Nanobody mutations at an acidic site on a DUF1499 domain-containing protein

The site on this Planctomycetia protein posed a problem of mixed chemistry. Carboxylates crowded a helix and the neighboring strands, with a few nonpolar side chains and arginines among them. A binder had to replace the water around these charges with suitable partners while also covering the nonpolar surface.

Target sequence: MAFGFPAFHTERYTLWEAHLDAHELAVEAILALRWTITDESDDTIRASTGISLWSWGERVTVRFRTGKTLIITSRCAIPTQCFDWGKNRSNVNAFLNRLEKLSSPADRDLR

Starting nanobody sequence: QVQLQESGGGLVQPGGSLRLSCAASGTTVSSVSMGWYRQAPGKERELVASIFSYGNKYYAESVEGRFTISRDNVKNTLYLQMNSLKPEDTAMYYCRDRRHRSWGQGTQVTVSS

The two are predicted to dock like this:
Amino acid sequence: MAFGFPAFHTERYTLWEAHLDAHELAVEAILALRWTITDESDDTIRASTGISLWSWGERVTVRFRTGKTLIITSRCAIPTQCFDWGKNRSNVNAFLNRLEKLSSPADRDLR
Amino acid sequence: QVQLQESGGGLVQPGGSLRLSCAASGTTVSSVSMGWYRQAPGKERELVASIFSYGNKYYAESVEGRFTISRDNVKNTLYLQMNSLKPEDTAMYYCRDRRHRSWGQGTQVTVSS
């Protein structure tokens, strides 16, 4: 484990499917990853990834913009004790991969 | 103005079943994301099950396979069918309309010998 800066990773993503609700899909993706939603508003969702042996956890923020664009940021919960900067990038990638999977009709994860 | 009224809680033996109901007004249960949450004494409120406007469902790991979320669009009511109840399921159960961030008043479920 190593301390590093930046203690976060941010990506922009635009949902291609016009009929899908980006906010609801983001909630479903967060829940499927077993993250805990800590706050929710019209334009923002905040979640926690939880604590592990090597991490005090990360805080994930999803912000919704016009044009079905969202901005996801994963940031160490304790910035001075961020042990792996790659974990924030991994969290963002996991979220985006899950979001993309949930937006596909052939691969929806429900009965 | 959204109003949510939970009912169907009670005292039940381990292994028993209950069906919770959440009657809604000021919102349409089929057009919004709805959820059931629970809070045990001394613990934080936790999500138990959710149904999204597009029909997908989510269950917490602790209840998957035992609980079923559903809705009745005619009665504008959200349900939680709770089977194989365990003492750990003892909590106050709350209905939520996630779009309007509205909560019900809660219904107590107690699972005890």

All structures were predicted, and every verdict on binding came from computation on those models rather than from measurement. Numbering ran sequentially along each chain, without an antibody scheme. All mutations were in the nanobody, and each step was compared with the running best, initially the starting design.

Step 1. Phe52→Arg + Gly55→Leu + Tyr59→Trp was computed to be strongly unfavorable. In CDR2, Phe52 had rested against target Val27 and Glu28, Gly55 had lacked a steady partner, and the Tyr59 backbone had hydrogen-bonded to target Arg34. The variant could not be placed reliably, so its contacts were unknown.

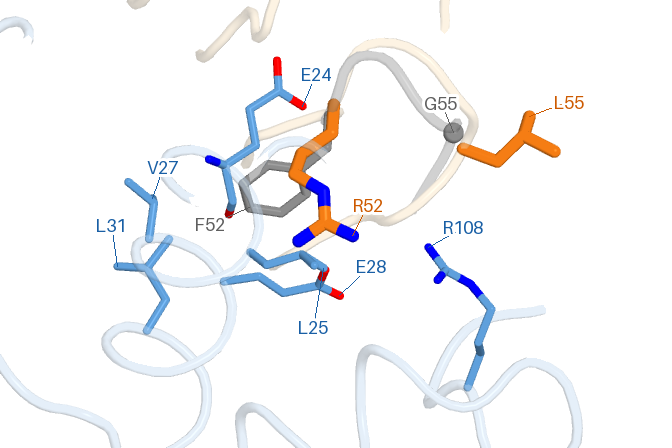
Phe52→Arg and Gly55→Leu overlaid on the earlier pose near target Val27 and Glu28, with old side chains gray, new ones orange and target residues blue. In every panel, a dashed line is a polar contact in that particular model; the description keeps to bonds found in a majority of the models.

Step 2. Asn56→Lys, in CDR2, was also computed to be very unfavorable. Asn56 had hydrogen-bonded to target Glu28 and lain against it. Lysine might have been expected to suit a carboxylate, but no dependable complex emerged, and the contacts did not explain why.

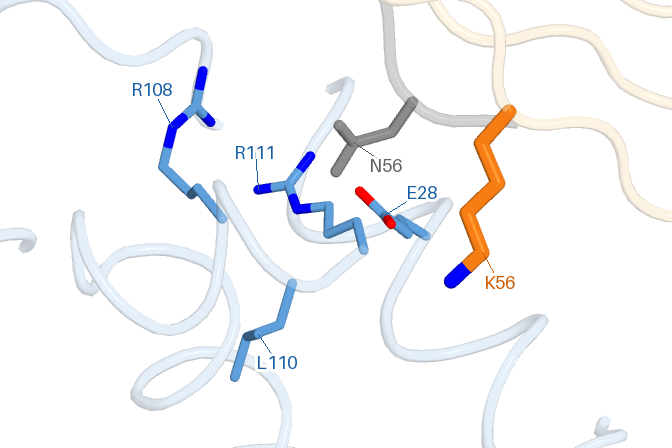
Asn56→Lys near target Glu28 and Arg111.

Step 3. The computed effect of Tyr54→Trp + Gly55→Tyr + Tyr59→Trp was sharply unfavorable. Tyr54 had touched target Glu24 and Leu25, hydrogen-bonding to the Glu24 backbone and to Glu28. The binding mode became uncertain, perhaps through loss of the hydroxyl or added bulk in CDR2.

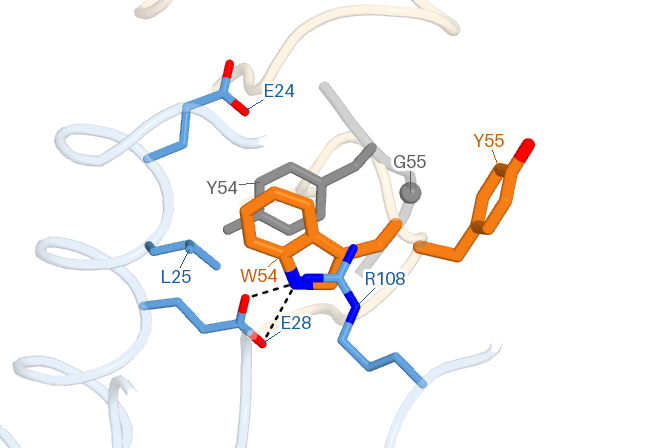
Tyr54→Trp and Gly55→Tyr near target Glu24, Leu25 and Glu28.

Step 4. Ser53→Asp alone was computed to be strongly unfavorable. This CDR2 serine had hydrogen-bonded to target Glu24 through both backbone and side chain. Aspartate replaced a donor with a like charge, which plausibly explained the lack of a settled pose.

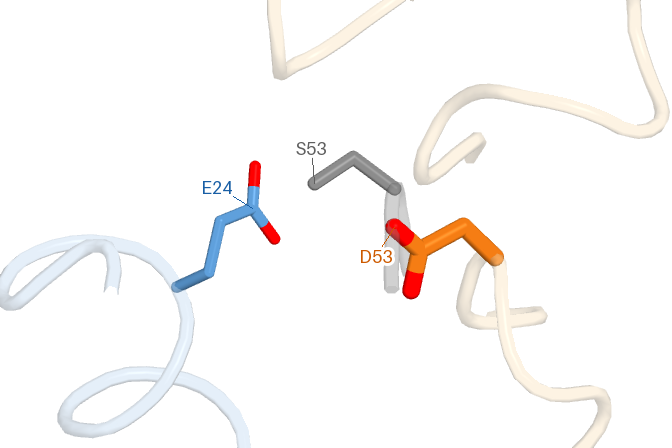
Ser53→Asp beside target Glu24.

Step 5. For Tyr54→Arg + Tyr58→Asp, the computed result was unfavorable by a wide margin. Besides Tyr54, the variant gave up a CDR2 ring that had covered target Leu31 and hydrogen-bonded to target Arg34. Short, charged aspartate seemed a poor partner for leucine, although no reliable pose confirmed this.

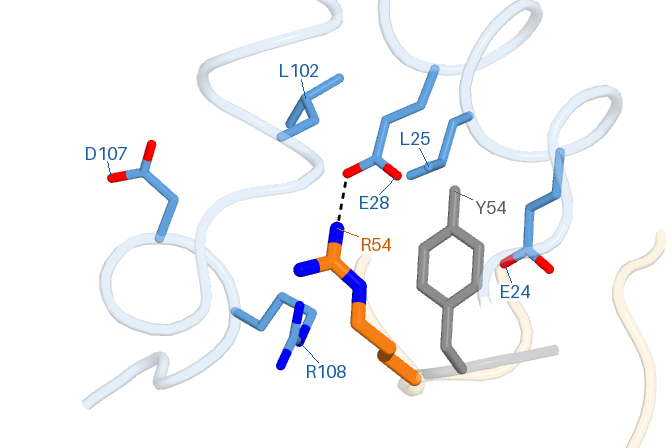
Tyr54→Arg near target Glu24, Leu25 and Glu28.

Step 6. Ser33→Val + Arg98→Gly + Arg101→Gly was computed to be unfavorable. The Ser33 backbone in CDR1 had hydrogen-bonded to target Glu24, while Arg98 and Arg101 in CDR3 had formed salt bridges with target Glu40 and Asp42, respectively. Glycine could supply neither bridge, and the placement became doubtful.

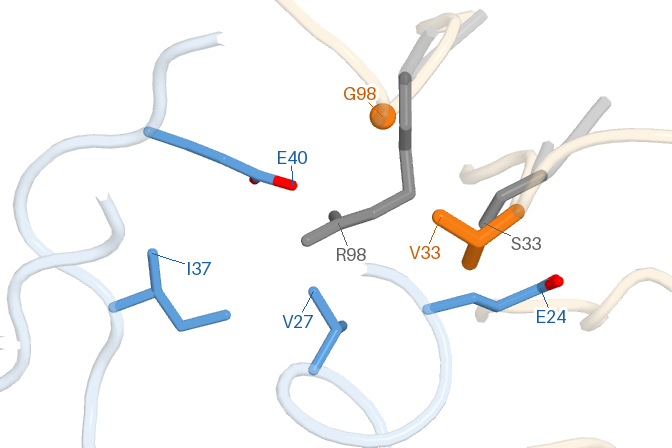
Ser33→Val and Arg98→Gly near target Glu24 and Glu40.

Step 7. By itself, Arg101→Gly was computed to be strongly unfavorable. The complex was poorly defined without this side chain, suggesting that its pairing with target Asp42 helped anchor CDR3. The contacts did not explain why the preceding triple mutant had suffered less.

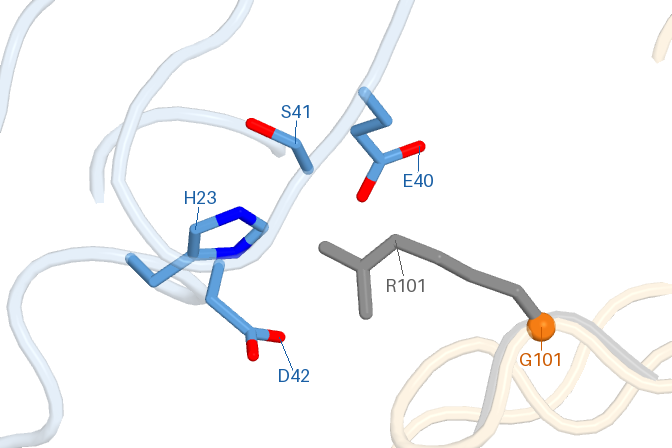
Arg101→Gly overlaid on the earlier pose near target His23 and Asp42.

Step 8. Tyr58→Val + Arg101→Leu gave an unfavorable computed result and no trustworthy pose. Both replacements were nonpolar, so neither could reproduce the former hydrogen bond to target Arg34 or salt bridge to target Asp42. Their separate costs were unknown.

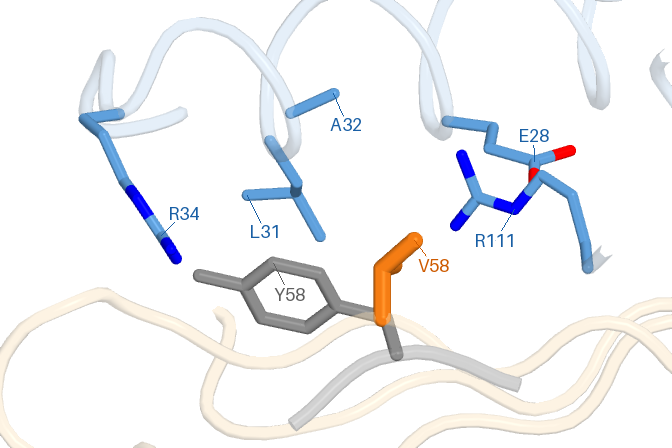
Tyr58→Val near target Leu31 and Arg34.

Step 9. Phe52→Trp + Tyr58→Asp + Tyr59→Phe was computed to be highly unfavorable. The ring against target Val27 grew, while the ring against target Leu31 disappeared. Position 59 had bonded through its backbone, making it a less obvious cause, but the uncertain model could not assign responsibility.

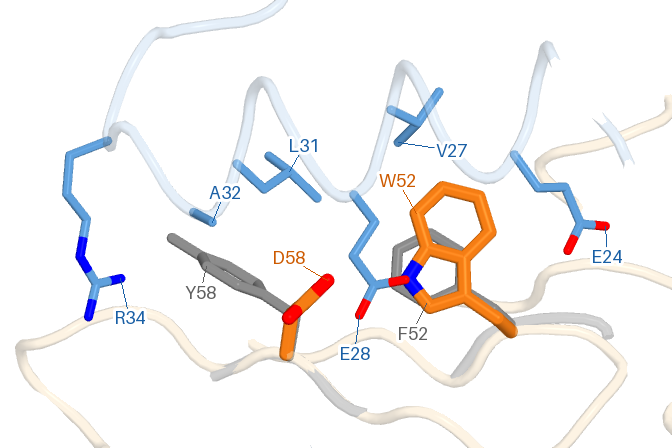
Phe52→Trp and Tyr58→Asp overlaid on the earlier pose near target Val27, Glu28 and Leu31.

Step 10. Computation marked Phe52→Ser as strongly unfavorable, with no clear binding mode. Serine was probably too small to replace the phenyl ring against target Val27 and Glu28. Even this acidic helix appeared to need nonpolar cover.

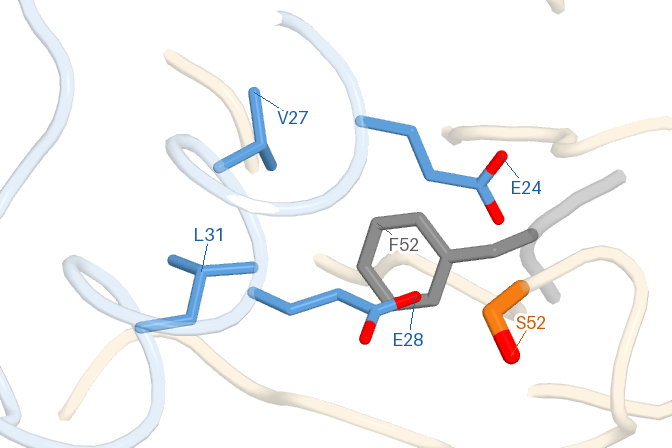
Phe52→Ser near target Val27 and Glu28.

Step 11. Phe52→Tyr + Ser53→Tyr + Arg101→Tyr was computed to be very unfavorable. It added a hydroxyl near target Val27, enlarged the small donor at target Glu24 and removed the charge facing target Asp42. Any of these could have unsettled the pose. The starting design remained the running best.

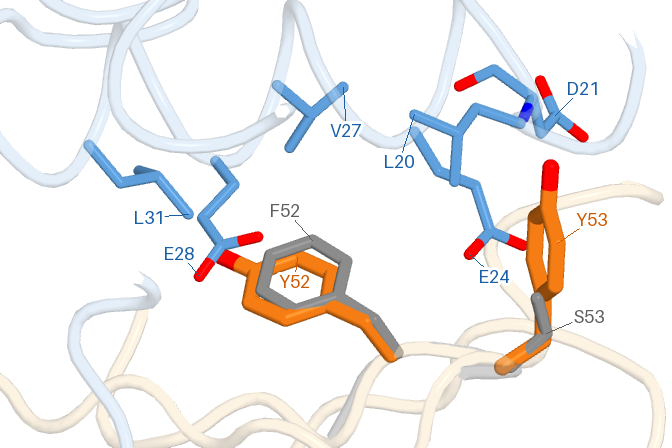
Phe52→Tyr and Ser53→Tyr overlaid on the earlier pose near target Glu24, Val27 and Glu28.

Step 12. Gly55→Thr + Tyr58→Phe + Arg96→Tyr was computed to be favorable and became the running best. In CDR3, Tyr96 lay against target Glu40, which Arg96 had only grazed. Phe58 kept target Leu31 but lost the hydrogen bond to Arg34, and Thr55 had no steady partner.

The nanobody also shifted. Framework Tyr37 gained packing and a hydrogen bond with target Glu40, and framework Glu44 paired with target Arg59. The Ser33 backbone bond was lost, as was the packing of Tyr54 on target Leu25 and of Asn56 on target Glu28. The gain may have come from the new framework contacts, but no single mutation could be credited.

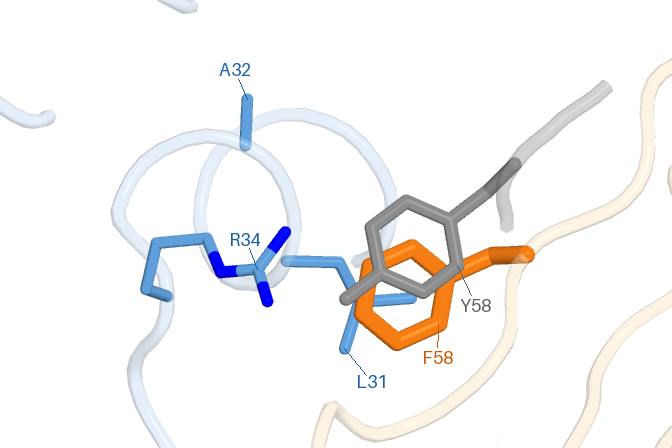
Tyr58→Phe near target Leu31, Ala32 and Arg34.

Step 13. Asn56→Lys, on this new background, was computed to be favorable and was carried forward. Asn56 had by then only brushed target Glu28 and Arg111, whereas Lys56 formed a salt bridge with Glu28. The contrast with step 2 suggested that the shifted pose had left a weak contact for the longer side chain to improve.

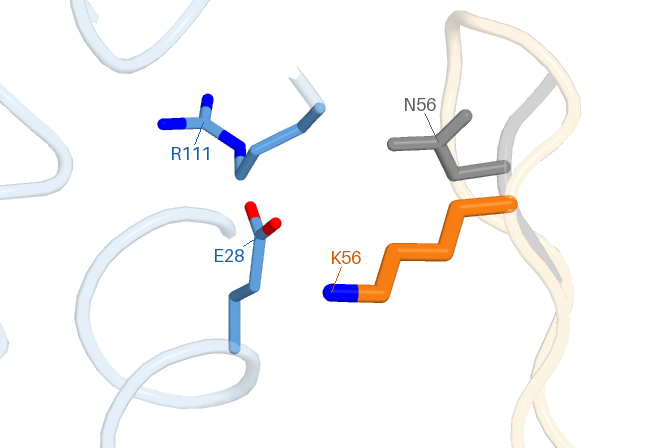
Asn56→Lys near target Glu28 and Arg111.

Step 14. Lys56→Tyr had a strongly unfavorable computed effect. Tyrosine could not preserve the salt bridge to target Glu28, and the pose became unreliable. Because neutral asparagine had been tolerated here, ring bulk probably mattered as well as charge.

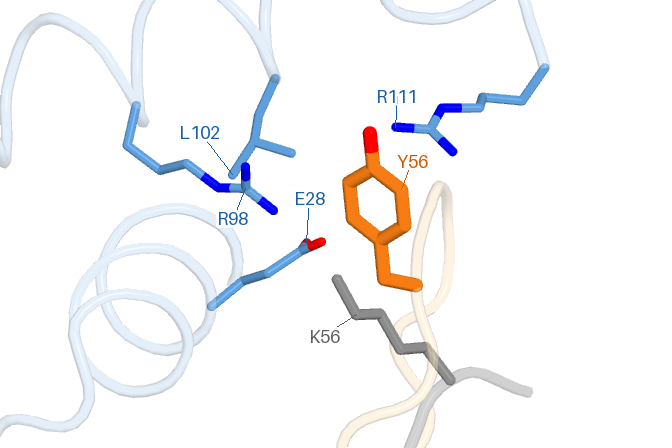
Lys56→Tyr near target Glu28 and Arg111.

Step 15. Ser53→Thr + Arg98→Ser + Arg101→Gly was computed to be highly unfavorable, leaving the complex ill defined. Arg98 had lain along target His23 and Val27 while pairing with Glu40, and Arg101 had hydrogen-bonded to His23 and touched Asp42. Small replacements probably lacked that reach. The effect of branching at position 53, beside target Glu24, was not isolated.

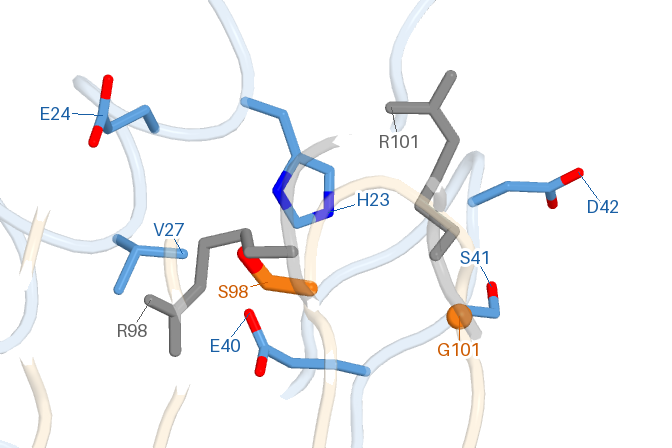
Arg98→Ser and Arg101→Gly near target His23, Glu40 and Asp42.

Step 16. The pair Phe52→Met + Phe58→Tyr was computed to be favorable and entered the running best. Met52 kept contact with target Glu24 and Glu28 but not Val27. The restored Tyr58 now hydrogen-bonded to target Glu28 and lay against Glu28, Leu31 and Ala32. Lys56 lost its salt bridge, while framework Arg45 gained one with target Asp39. Flexible methionine may have accommodated the tyrosine, although neither was tested alone.

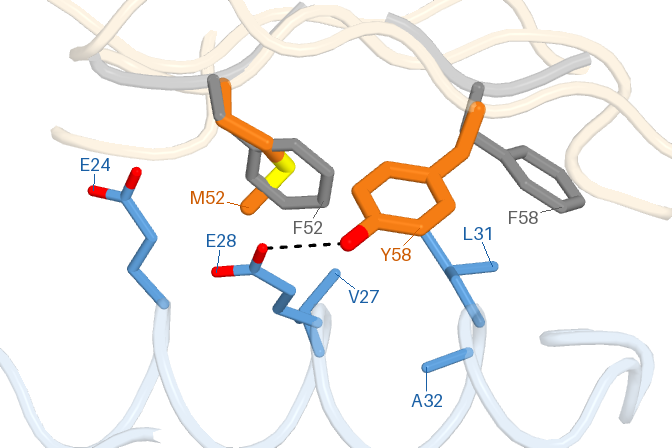
Phe52→Met and Phe58→Tyr near target Glu24, Glu28, Leu31 and Ala32.

Step 17. Ser50→Phe + Met52→Ile + Arg98→Leu was computed to be sharply unfavorable, with no credible pose. Ser50 in CDR2 had scarcely reached target Leu31, and Met52 had lain against the helix glutamates. A ring and a branched chain may have crowded that surface, while Leu98 could not pair with target Glu40.

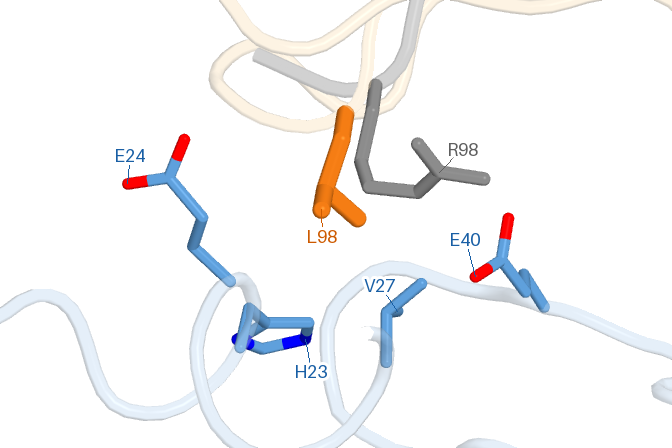
Arg98→Leu near target His23, Val27 and Glu40.

Step 18. With Tyr54→Asp + Tyr58→Arg + Arg98→Glu, the computed outcome was strongly unfavorable. The variant removed the ring that now touched target Arg111 and the one spanning target Glu28, Leu31 and Ala32. It also set a carboxylate opposite target Glu40, where repulsion was plausible, though the new contacts could not be resolved.

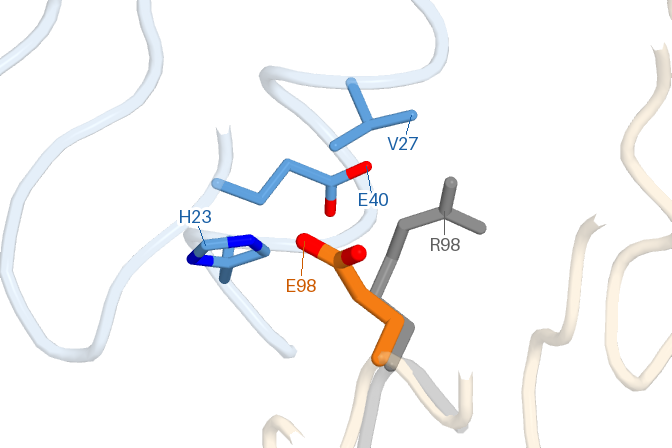
Arg98→Glu overlaid on the earlier pose near target His23, Val27 and Glu40.

Step 19. Tyr96→Lys + Arg101→Gln was computed to be very unfavorable, although its pose remained well defined. In place of ring packing, Lys96 formed a salt bridge with target Glu40 and hydrogen-bonded to its backbone. Gln101 hydrogen-bonded to target His23 and touched Ser41 and Asp42, but lost the Asp42 salt bridge seen in the running best. Arg45 also lost its pairing with target Asp39, and Arg98 its contact with target His23. The new polar bonds apparently did not compensate.

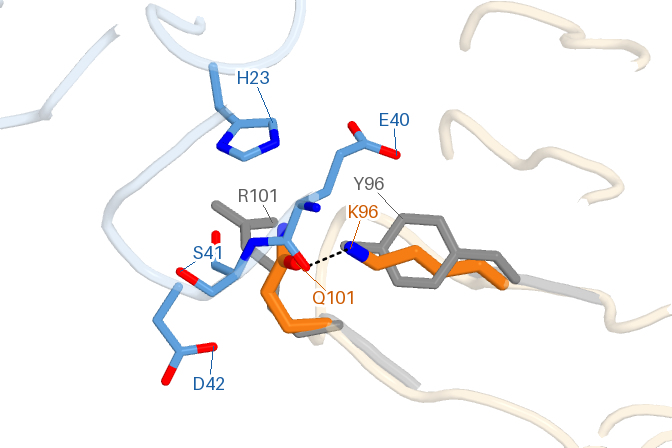
Arg101→Gln and Tyr96→Lys near target His23, Glu40, Ser41 and Asp42.

The best design overall came from step 16 and carried Phe52→Met + Gly55→Thr + Asn56→Lys + Arg96→Tyr. It was computed to be far more favorable than the start, with a confidently predicted interface.

Final nanobody sequence: QVQLQESGGGLVQPGGSLRLSCAASGTTVSSVSMGWYRQAPGKERELVASIMSYTKKYYAESVEGRFTISRDNVKNTLYLQMNSLKPEDTAMYYCYDRRHRSWGQGTQVTVSS

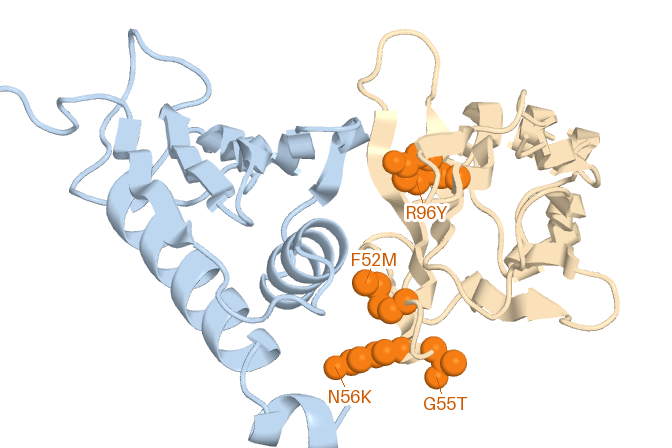
The final complex, with the target pale blue, the binder pale orange and side chains differing from the start as orange spheres.

Along the target helix, the predictions favored neutral donors and nonpolar cover: a small hydroxyl at binder position 53 for Glu24, methionine or phenylalanine at 52, and tyrosine at 58 spanning Glu28, Leu31 and Ala32. Binder Tyr54 touched target Arg111. Lysine at 56 helped only after the pose shifted, and its salt bridge did not persist.

Toward the strands, they favored binder arginines at 98 and 101 for target Glu40 and Asp42, with Tyr37 and Tyr96 also against Glu40. The framework contributed as well: Glu44, Arg45 and Glu64 paired with target Arg59, Asp39 and Arg34, respectively, and Leu47 covered target Leu31 and Ile37 and joined the Ile37 backbone through a hydrogen bond.

The predictions disfavored aspartate at binder position 53, serine at 52, tyrosine at 56 and every variant that replaced Arg98, Arg101 or Tyr54, although most of those carried several mutations. Positive charge alone was insufficient, and appeared to help only where the pose gave it a partner without sacrificing other contacts.